The target is a PepSY domain-containing protein from a Candidatus Woesearchaeota archaeon.

Target sequence: MKNSIKESYEKLLASKEFKHKGFLCGAFLICDIEDINNTEWQIDFYNTESDTITTYLVSKKIEITDNSKILKKEDVKIEKLNINEIKTSFEDIKNKIENILNKYKETAAKITVILQKQKIPMWNIIYITKKFNILNIKINAENGEVIEEKTVPLVSFERGGVKN

Starting nanobody, numbered sequentially along the chain: EVQLVESGGGLVQAGGSLRLSCVASGINLRYSVIAWYRQPPGNERDWVATILGKYTIYADSVKGRFTVSRDNAKNTLYLQMNSLEPEDTATYYCWDYENEIWGQGTLVTVSS

Predicted structure:
């Protein structure tokens, strides 16, 4: 099953629920790994006048799931995500991230998929695994290159875990 | 700049309850993987719980007594601690996995 962010974004823009004076700043989904093909995208829009982010769940119907003011320091910028810069879809990277998971000999339990601009449009994939590890994979959304992959135990002990 | 600030610690009698807060700035908690850790006096840091979106995972020692919740409007993570025991005495920290930063901690003392 495909769940394209571009399709969800276009559906949102065409809907009566969308009355926004800002820009696309992100998209995400979070689910148990078994549900990934049936989980809908949530789309974030930043309103520069009110300094708020509105989150839309794009399913059979469009829902606002959050609308909140940003607590940020003065020097933090919310970057516009240009949908046309996204040349690599989640479906395009899905096999790659599963191969990376297998390389670490891990079995996923939960996944977070985030698309946002951090200097470049970037996929940020966070697995929580059945062995209680976090596997984090960052992928350039323009060209599909893996920028970073790292693993950290969720339960932190001295052996290579989170430093105190 | 990313910053985490814990608060709500204090002295409480065994069997009591306390609610800790972790206020985040510079990150969007909707996307974040955030954990609570605690460090008992003179001991190593122990993992307490992790929140990932709607999902929470708890250490066995706190399961059923502690609850993590998130308020996205306030960009704040909460740790509700019930049925407190003296072994829960520790400095409690929140931790952001992606930026690898700690808060300054808030001390919880549980007296018998």
């Amino acid at each position: 099953m495909k769940n394209s962010i571009k399709e969800s974004y276009e559906k949102l823009l065409a809907s009566k629920e969308f009355k926004h004076k800002g820009f696309l700043c992100g998209a995400f989904l979070i689910c148990d790994i078994e549900d990934i093909n049936n989980t809908e995208w949530q789309i974030d829009f930043y309103n520069t006048e009110s300094d708020t982010i509105t989150t839309y769940l794009v399913s059979k119907k469009i829902e606002i799931t959050d609308n909140s003011k940003i607590l940020k320091k003065e020097d933090v910028k919310i970057e516009k995500l240009n949908i046309n810069e996204i040349k690599t879809s989640f479906e395009d990277i899905k096999n790659k991230i599963e191969n990376i998971l297998n390389k670490y000999k891990e079995t996923a339990a939960k996944i977070t998929v985030i698309l946002q601009k951090q200097k470049i449009p970037m996929w940020n994939i966070i697995y929580i695994t059945k062995k209680f590890n976090i596997l984090n994979i960052k992928i350039n959304a323009e060209n599909g290159e893996v920028i970073e992959e790292k693993t950290v135990p969720l339960v932190s002990f001295e052996r290579g875990g989170v430093k105190n | 700049e990313v910053q985490l600030v814990e608060s709500g610690g204090g002295l409480v009698q065994a069997g009591g309850s306390l609610r800790l807060s972790c206020v985040a700035s510079g990150i969007n908690l909707r996307y974040s993987v955030i954990a609570w850790y605690r460090q008992p006096p003179g001991n190593e840091r122990d993992w307490v719980a992790t929140i990932l979106g709607k999902y929470t995972i708890y250490a066995d020692s706190v399961k059923g007594r502690f609850t993590v919740s998130r308020d996205n409007a306030k960009n704040t993570l909460y740790l509700q601690m019930n049925s407190l025991e003296p072994e829960d005495t520790a400095t409690y920290y929140c931790w952001d996995y992606e930026n690898e930063i700690w808060g300054q901690g808030t001390l919880v003392t549980v007296s018998s």

Every structure and every effect on binding described here is a computational prediction, not a measurement.

## Step 1: V33D

Can V33D put a charge in CDR1, where Val33 rests against the target's Ile126? The variant comes out far behind in the prediction, and the baseline stays. No reliable binding pose emerges, probably because burying a carboxylate against a hydrophobic surface is costly.

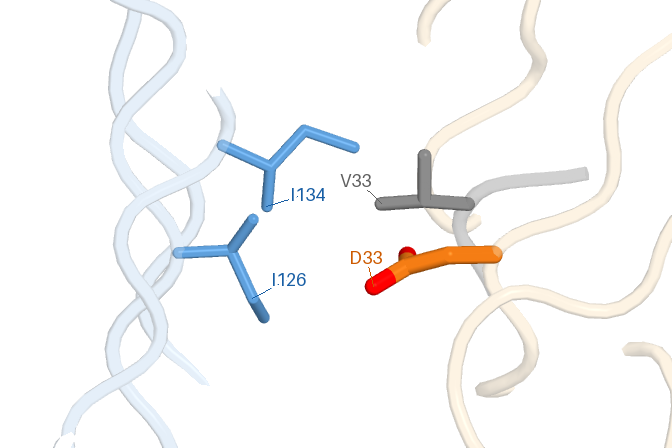
V33D beside target Ile126 and Ile134, with the old side chain gray, the new one orange and target residues blue. These views use one predicted model apiece and draw its polar contacts as dashes; only those that persist from model to model count as bonds in the text.

## Step 2: R30A

Arg30 in CDR1 touches target Ile53, hydrogen-bonds to Thr55 and Ser68, and forms a salt bridge with Asp66. What does R30A do? Predicted affinity decreases, so arginine stays. Alanine only grazes target Ile30, and a new contact between binder Trp95 and target Phe157 apparently cannot replace the lost polar network.

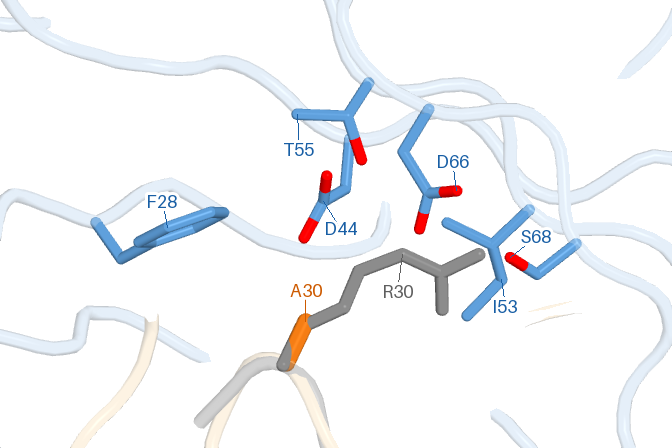
R30A with target Ile53, Thr55, Asp66 and Ser68.

## Step 3: N28A

How does N28A fare in CDR1, where Asn28 just brushes the target's Ile53? Predicted binding is about the same, and the baseline stands. Alanine finds no lasting contact, suggesting that this side chain contributes little in the starting design.

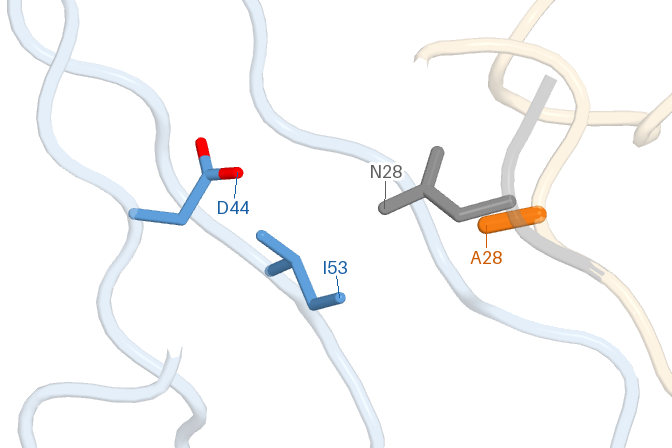
N28A with target Asp44 and Ile53.

## Step 4: Y55Q

Tyr55 in CDR2 lies against target Ile30, Cys31 and Lys110 and hydrogen-bonds to the backbone of Asp32. What happens with Y55Q? It comes out level in the prediction and is not kept. Glutamine only skims target Ile30 and Lys110, and the contacts do not explain why that costs so little.

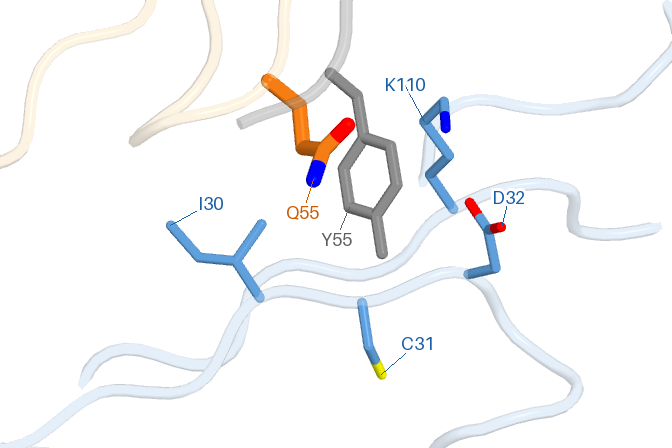
Y55Q with target Ile30, Cys31, Asp32 and Lys110.

## Step 5: E98W

What if E98W replaces the CDR3 glutamate that forms a salt bridge with target Lys138? Predicted affinity hardly moves, so Glu98 remains. Tryptophan settles against target Ile114, Gln116 and Asn124, and this packing may roughly offset the lost charge pair.

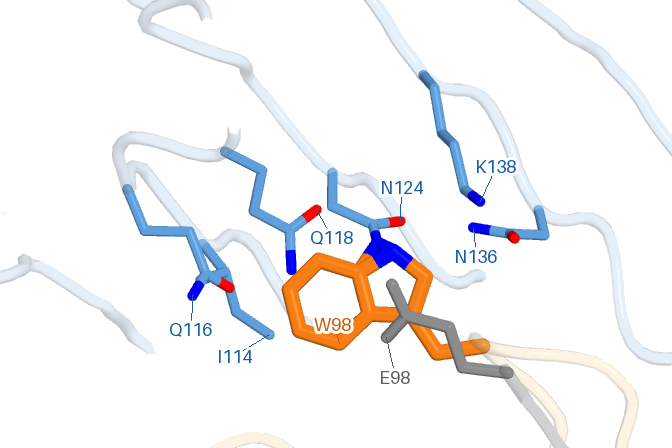
E98W with target Ile114, Gln116, Asn124 and Lys138.

## Step 6: L52V

Leu52 in CDR2 leans on the target's Ile128. Does shortening it with L52V matter? The variant is expected to bind about as well as the baseline, which stays. Valine still reaches target Ile128 and adds Thr112, so either hydrophobic side chain seems adequate.

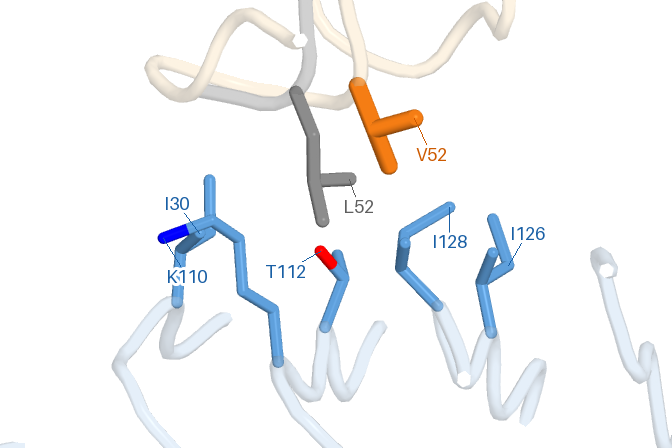
L52V with target Thr112 and Ile128.

## Step 7: N28H

What does N28H make of the binder's Asn28, with its faint contact to target Ile53? Predicted binding is essentially unchanged, and asparagine stays. Histidine meets target Val76 and Ile78, but these contacts appear to add little.

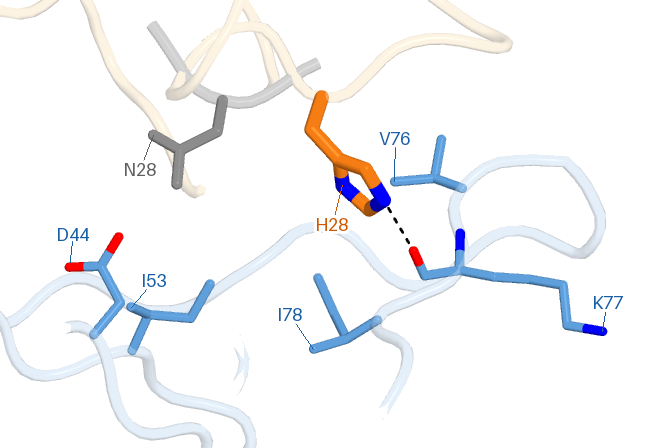
N28H with target Ile53, Val76 and Ile78.

## Step 8: Y55F

Y55F removes the hydroxyl from binder Tyr55, which bonds to the backbone of target Asp32 and touches Ile30, Cys31 and Lys110. How does the bare ring do? It is predicted to improve binding and becomes the baseline.

Phenylalanine contacts the same residues without the hydrogen bond, while binder Ile57 gains target Phe132. Perhaps the hydroxyl costs more to strip of water than its bond repays. Phenylalanine would avoid that cost while keeping the packing that glutamine gives up.

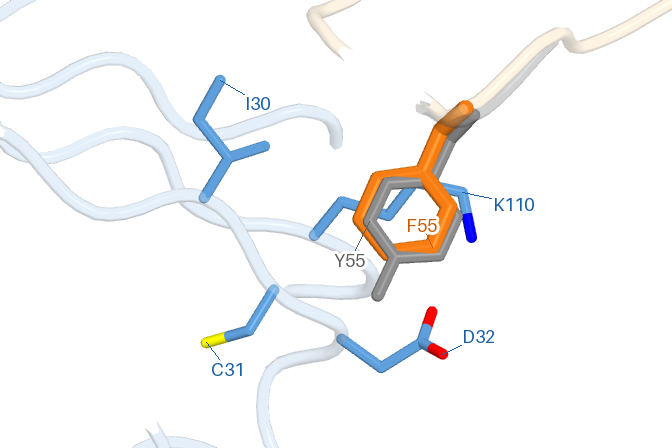
Y55F with target Ile30, Cys31, Asp32 and Lys110.

## Step 9: V33L

Is there room for V33L where the binder's Val33 meets target Ile126? Predicted affinity increases, and the mutation joins Y55F in the baseline. Leucine contacts target Ile128 and Ile134 instead, and binder Trp95 also picks up Ile134. The longer side chain likely fills this hydrophobic patch better, consistent with aspartate's poor showing.

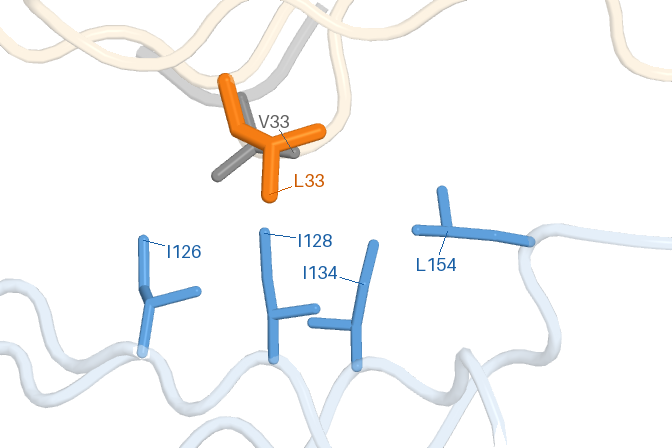
V33L with target Ile126, Ile128 and Ile134.

## Step 10: R30K

Binder Arg30 now hydrogen-bonds to target Thr55 and the backbone of Ile53 while pairing with Asp66. Can R30K do the same job? The lysine variant is expected to be a weaker binder and is dropped.

Lysine forms salt bridges with target Asp44 and Asp66, touches Phe28 and keeps the Thr55 bond, but loses Ile53. Charge alone seems insufficient, and arginine's flat group of hydrogen-bond donors probably fits better.

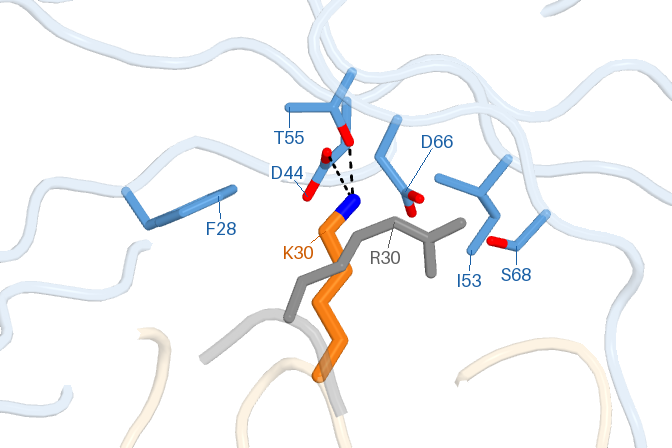
R30K with target Phe28, Asp44, Ile53, Thr55 and Asp66.

## Step 11: Y97N

Tyr97 in CDR3 spreads across target Ile126, Ile134, Lys150 and Val152 and hydrogen-bonds to Asn136. What comes of shrinking it with Y97N? The variant comes out ahead in the prediction and is the new baseline.

Asparagine keeps just the Ile134 contact and the Asn136 bond. Elsewhere, binder Asn28 gains a hydrogen bond to target Asp44, while binder Arg30 and Asn75 reach target Phe28 and Ile70, respectively. Less bulk may let the rest of the nanobody seat better.

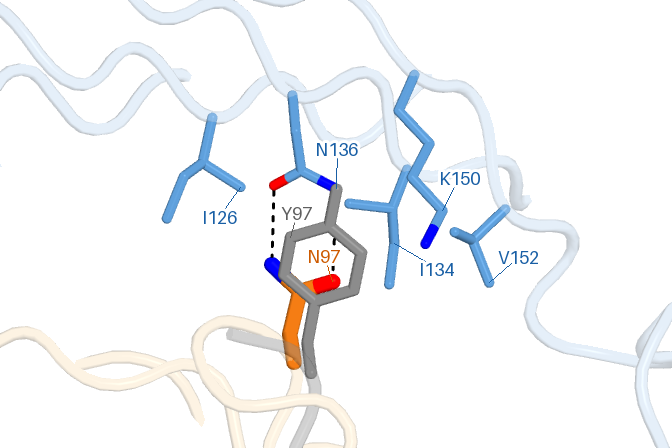
Y97N with target Ile126, Ile134, Asn136, Lys150 and Val152.

## Step 12: G53D

Gly53 in CDR2 scarcely reaches the target's Ile30. What if G53D gives it a side chain? Predicted affinity decreases sharply, so glycine stays.

Aspartate presses against target Ile30 and the pose shifts. Binder Ser25 and Gly26 lose target Leu71, and binder Asn28 loses Asp44. Added bulk and charge beside a hydrophobic residue probably push the nanobody out of position.

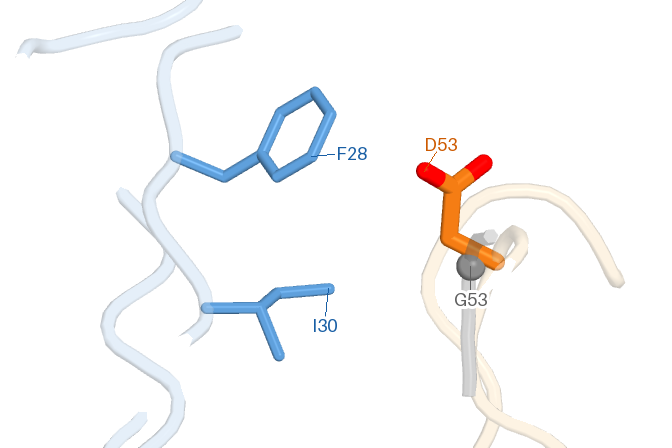
G53D with target Phe28 and Ile30, the old binder laid onto the new pose.

## Step 13: I27L

Ile27 in CDR1 lightly touches target Ile70 and Leu71. Does moving its branch with I27L make a difference? The prediction is about even, and the baseline holds. Leucine only brushes target Ile70, which suggests a peripheral position. Binder Glu98 also loses its salt bridge to target Lys138, at no evident net cost.

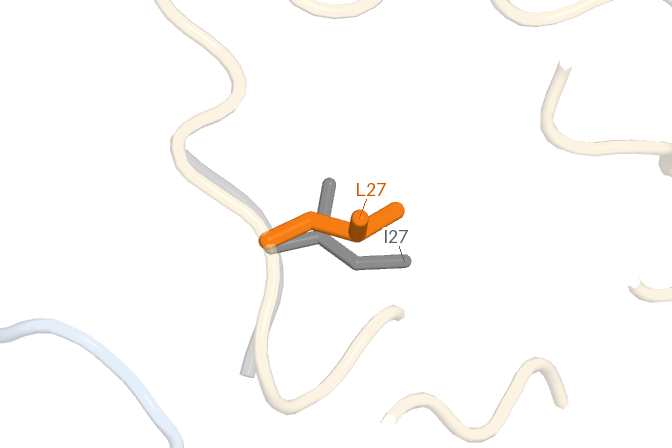
I27L, with no target residue close enough to be drawn.

## Step 14: G26W

Gly26 in CDR1 makes a backbone-to-backbone hydrogen bond with target Leu71. How does G26W play out? It is predicted to impair binding and is set aside. Tryptophan lies against target Lys72, but the backbone bond disappears, as do the bonds from binder Asn28 and Arg30 to target Asp44 and Ile53. The loop may need glycine's small size or flexibility.

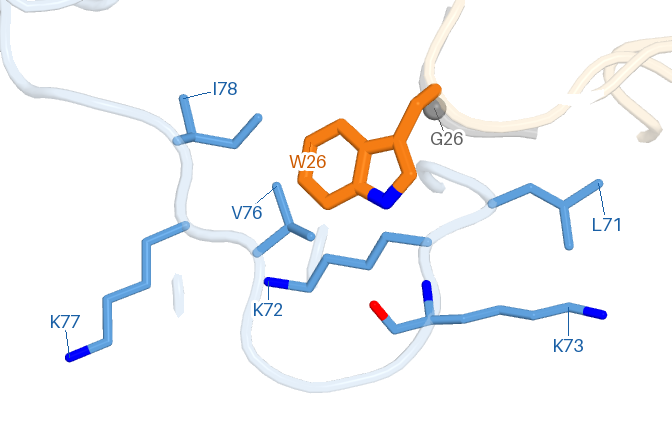
G26W with target Leu71, Lys72 and Lys73.

## Step 15: N28I

In this baseline, binder Asn28 hydrogen-bonds to target Asp44. What does N28I change? The variant comes out behind in the prediction, so asparagine remains.

Isoleucine cannot make that bond and only grazes target Ile78, while binder Arg30 loses its hydrogen bonds to target Ile53 and Thr55. The neutral alanine and histidine steps predate the Asp44 bond, so the position may matter more now, or isoleucine's branched shape may disturb the loop.

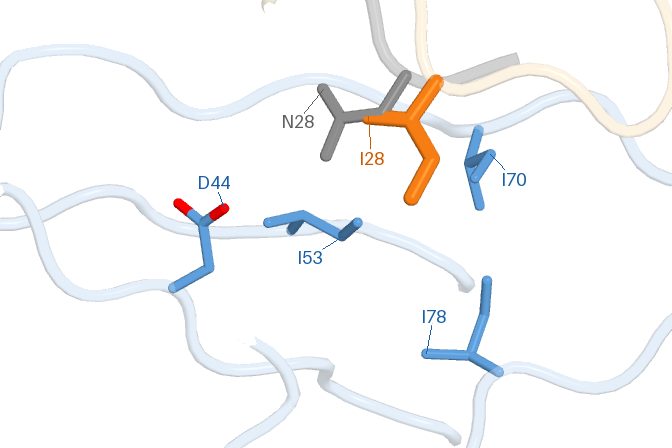
N28I with target Asp44, Ile53 and Ile78.

## Step 16: R30Y

Can R30Y substitute a ring for binder Arg30, which engages target Phe28, Ile53, Thr55 and Asp66? The variant is expected to be a far weaker binder and is discarded. Tyrosine makes only glancing contact with target Asp66 and Ser68, likely because it lacks both the charge and the shape for this site.

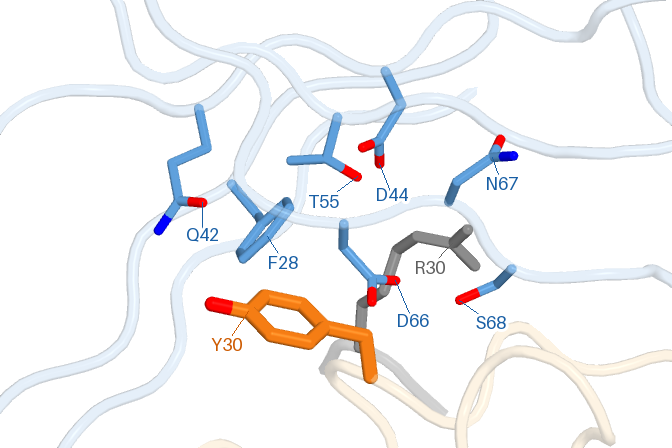
R30Y with target Phe28, Thr55, Asp66 and Ser68.

## The resulting design

The best design carries V33L, Y55F and Y97N. It comes out far ahead of the start in the prediction, with a confidently modelled interface.

Final sequence: EVQLVESGGGLVQAGGSLRLSCVASGINLRYSLIAWYRQPPGNERDWVATILGKFTIYADSVKGRFTVSRDNAKNTLYLQMNSLEPEDTATYYCWDNENEIWGQGTLVTVSS

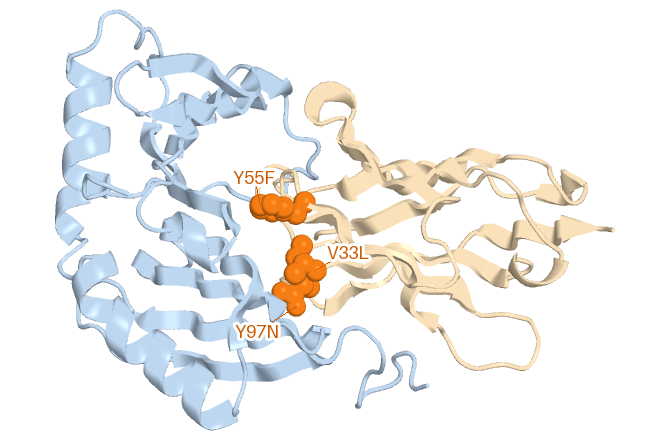
The whole final complex, with the target pale blue, the binder pale orange and side chains that differ from the start as orange spheres.

## What this target wants

The predictions favor a polar anchor alongside hydrophobic packing. The anchor is binder Arg30, bonded to target Ile53, Thr55 and Asp66 and supported by binder Asn28 at target Asp44. For packing, they favor leucine at binder position 33, against target Ile128 and Ile134, and phenylalanine at 55, against target Ile30 and Lys110. At binder position 97, a compact asparagine that keeps the bond to target Asn136 is preferred to tyrosine. Framework residues Tyr37, Trp47 and Trp102 also contact the target's loop from Leu154 to Phe157, though no step tests them.

Binder positions 27, 52 and 98 tolerate the mutations tried. The predictions argue against replacing the binder's Arg30, even with lysine, and against aspartate at 33 or 53, tryptophan at 26, or isoleucine at 28.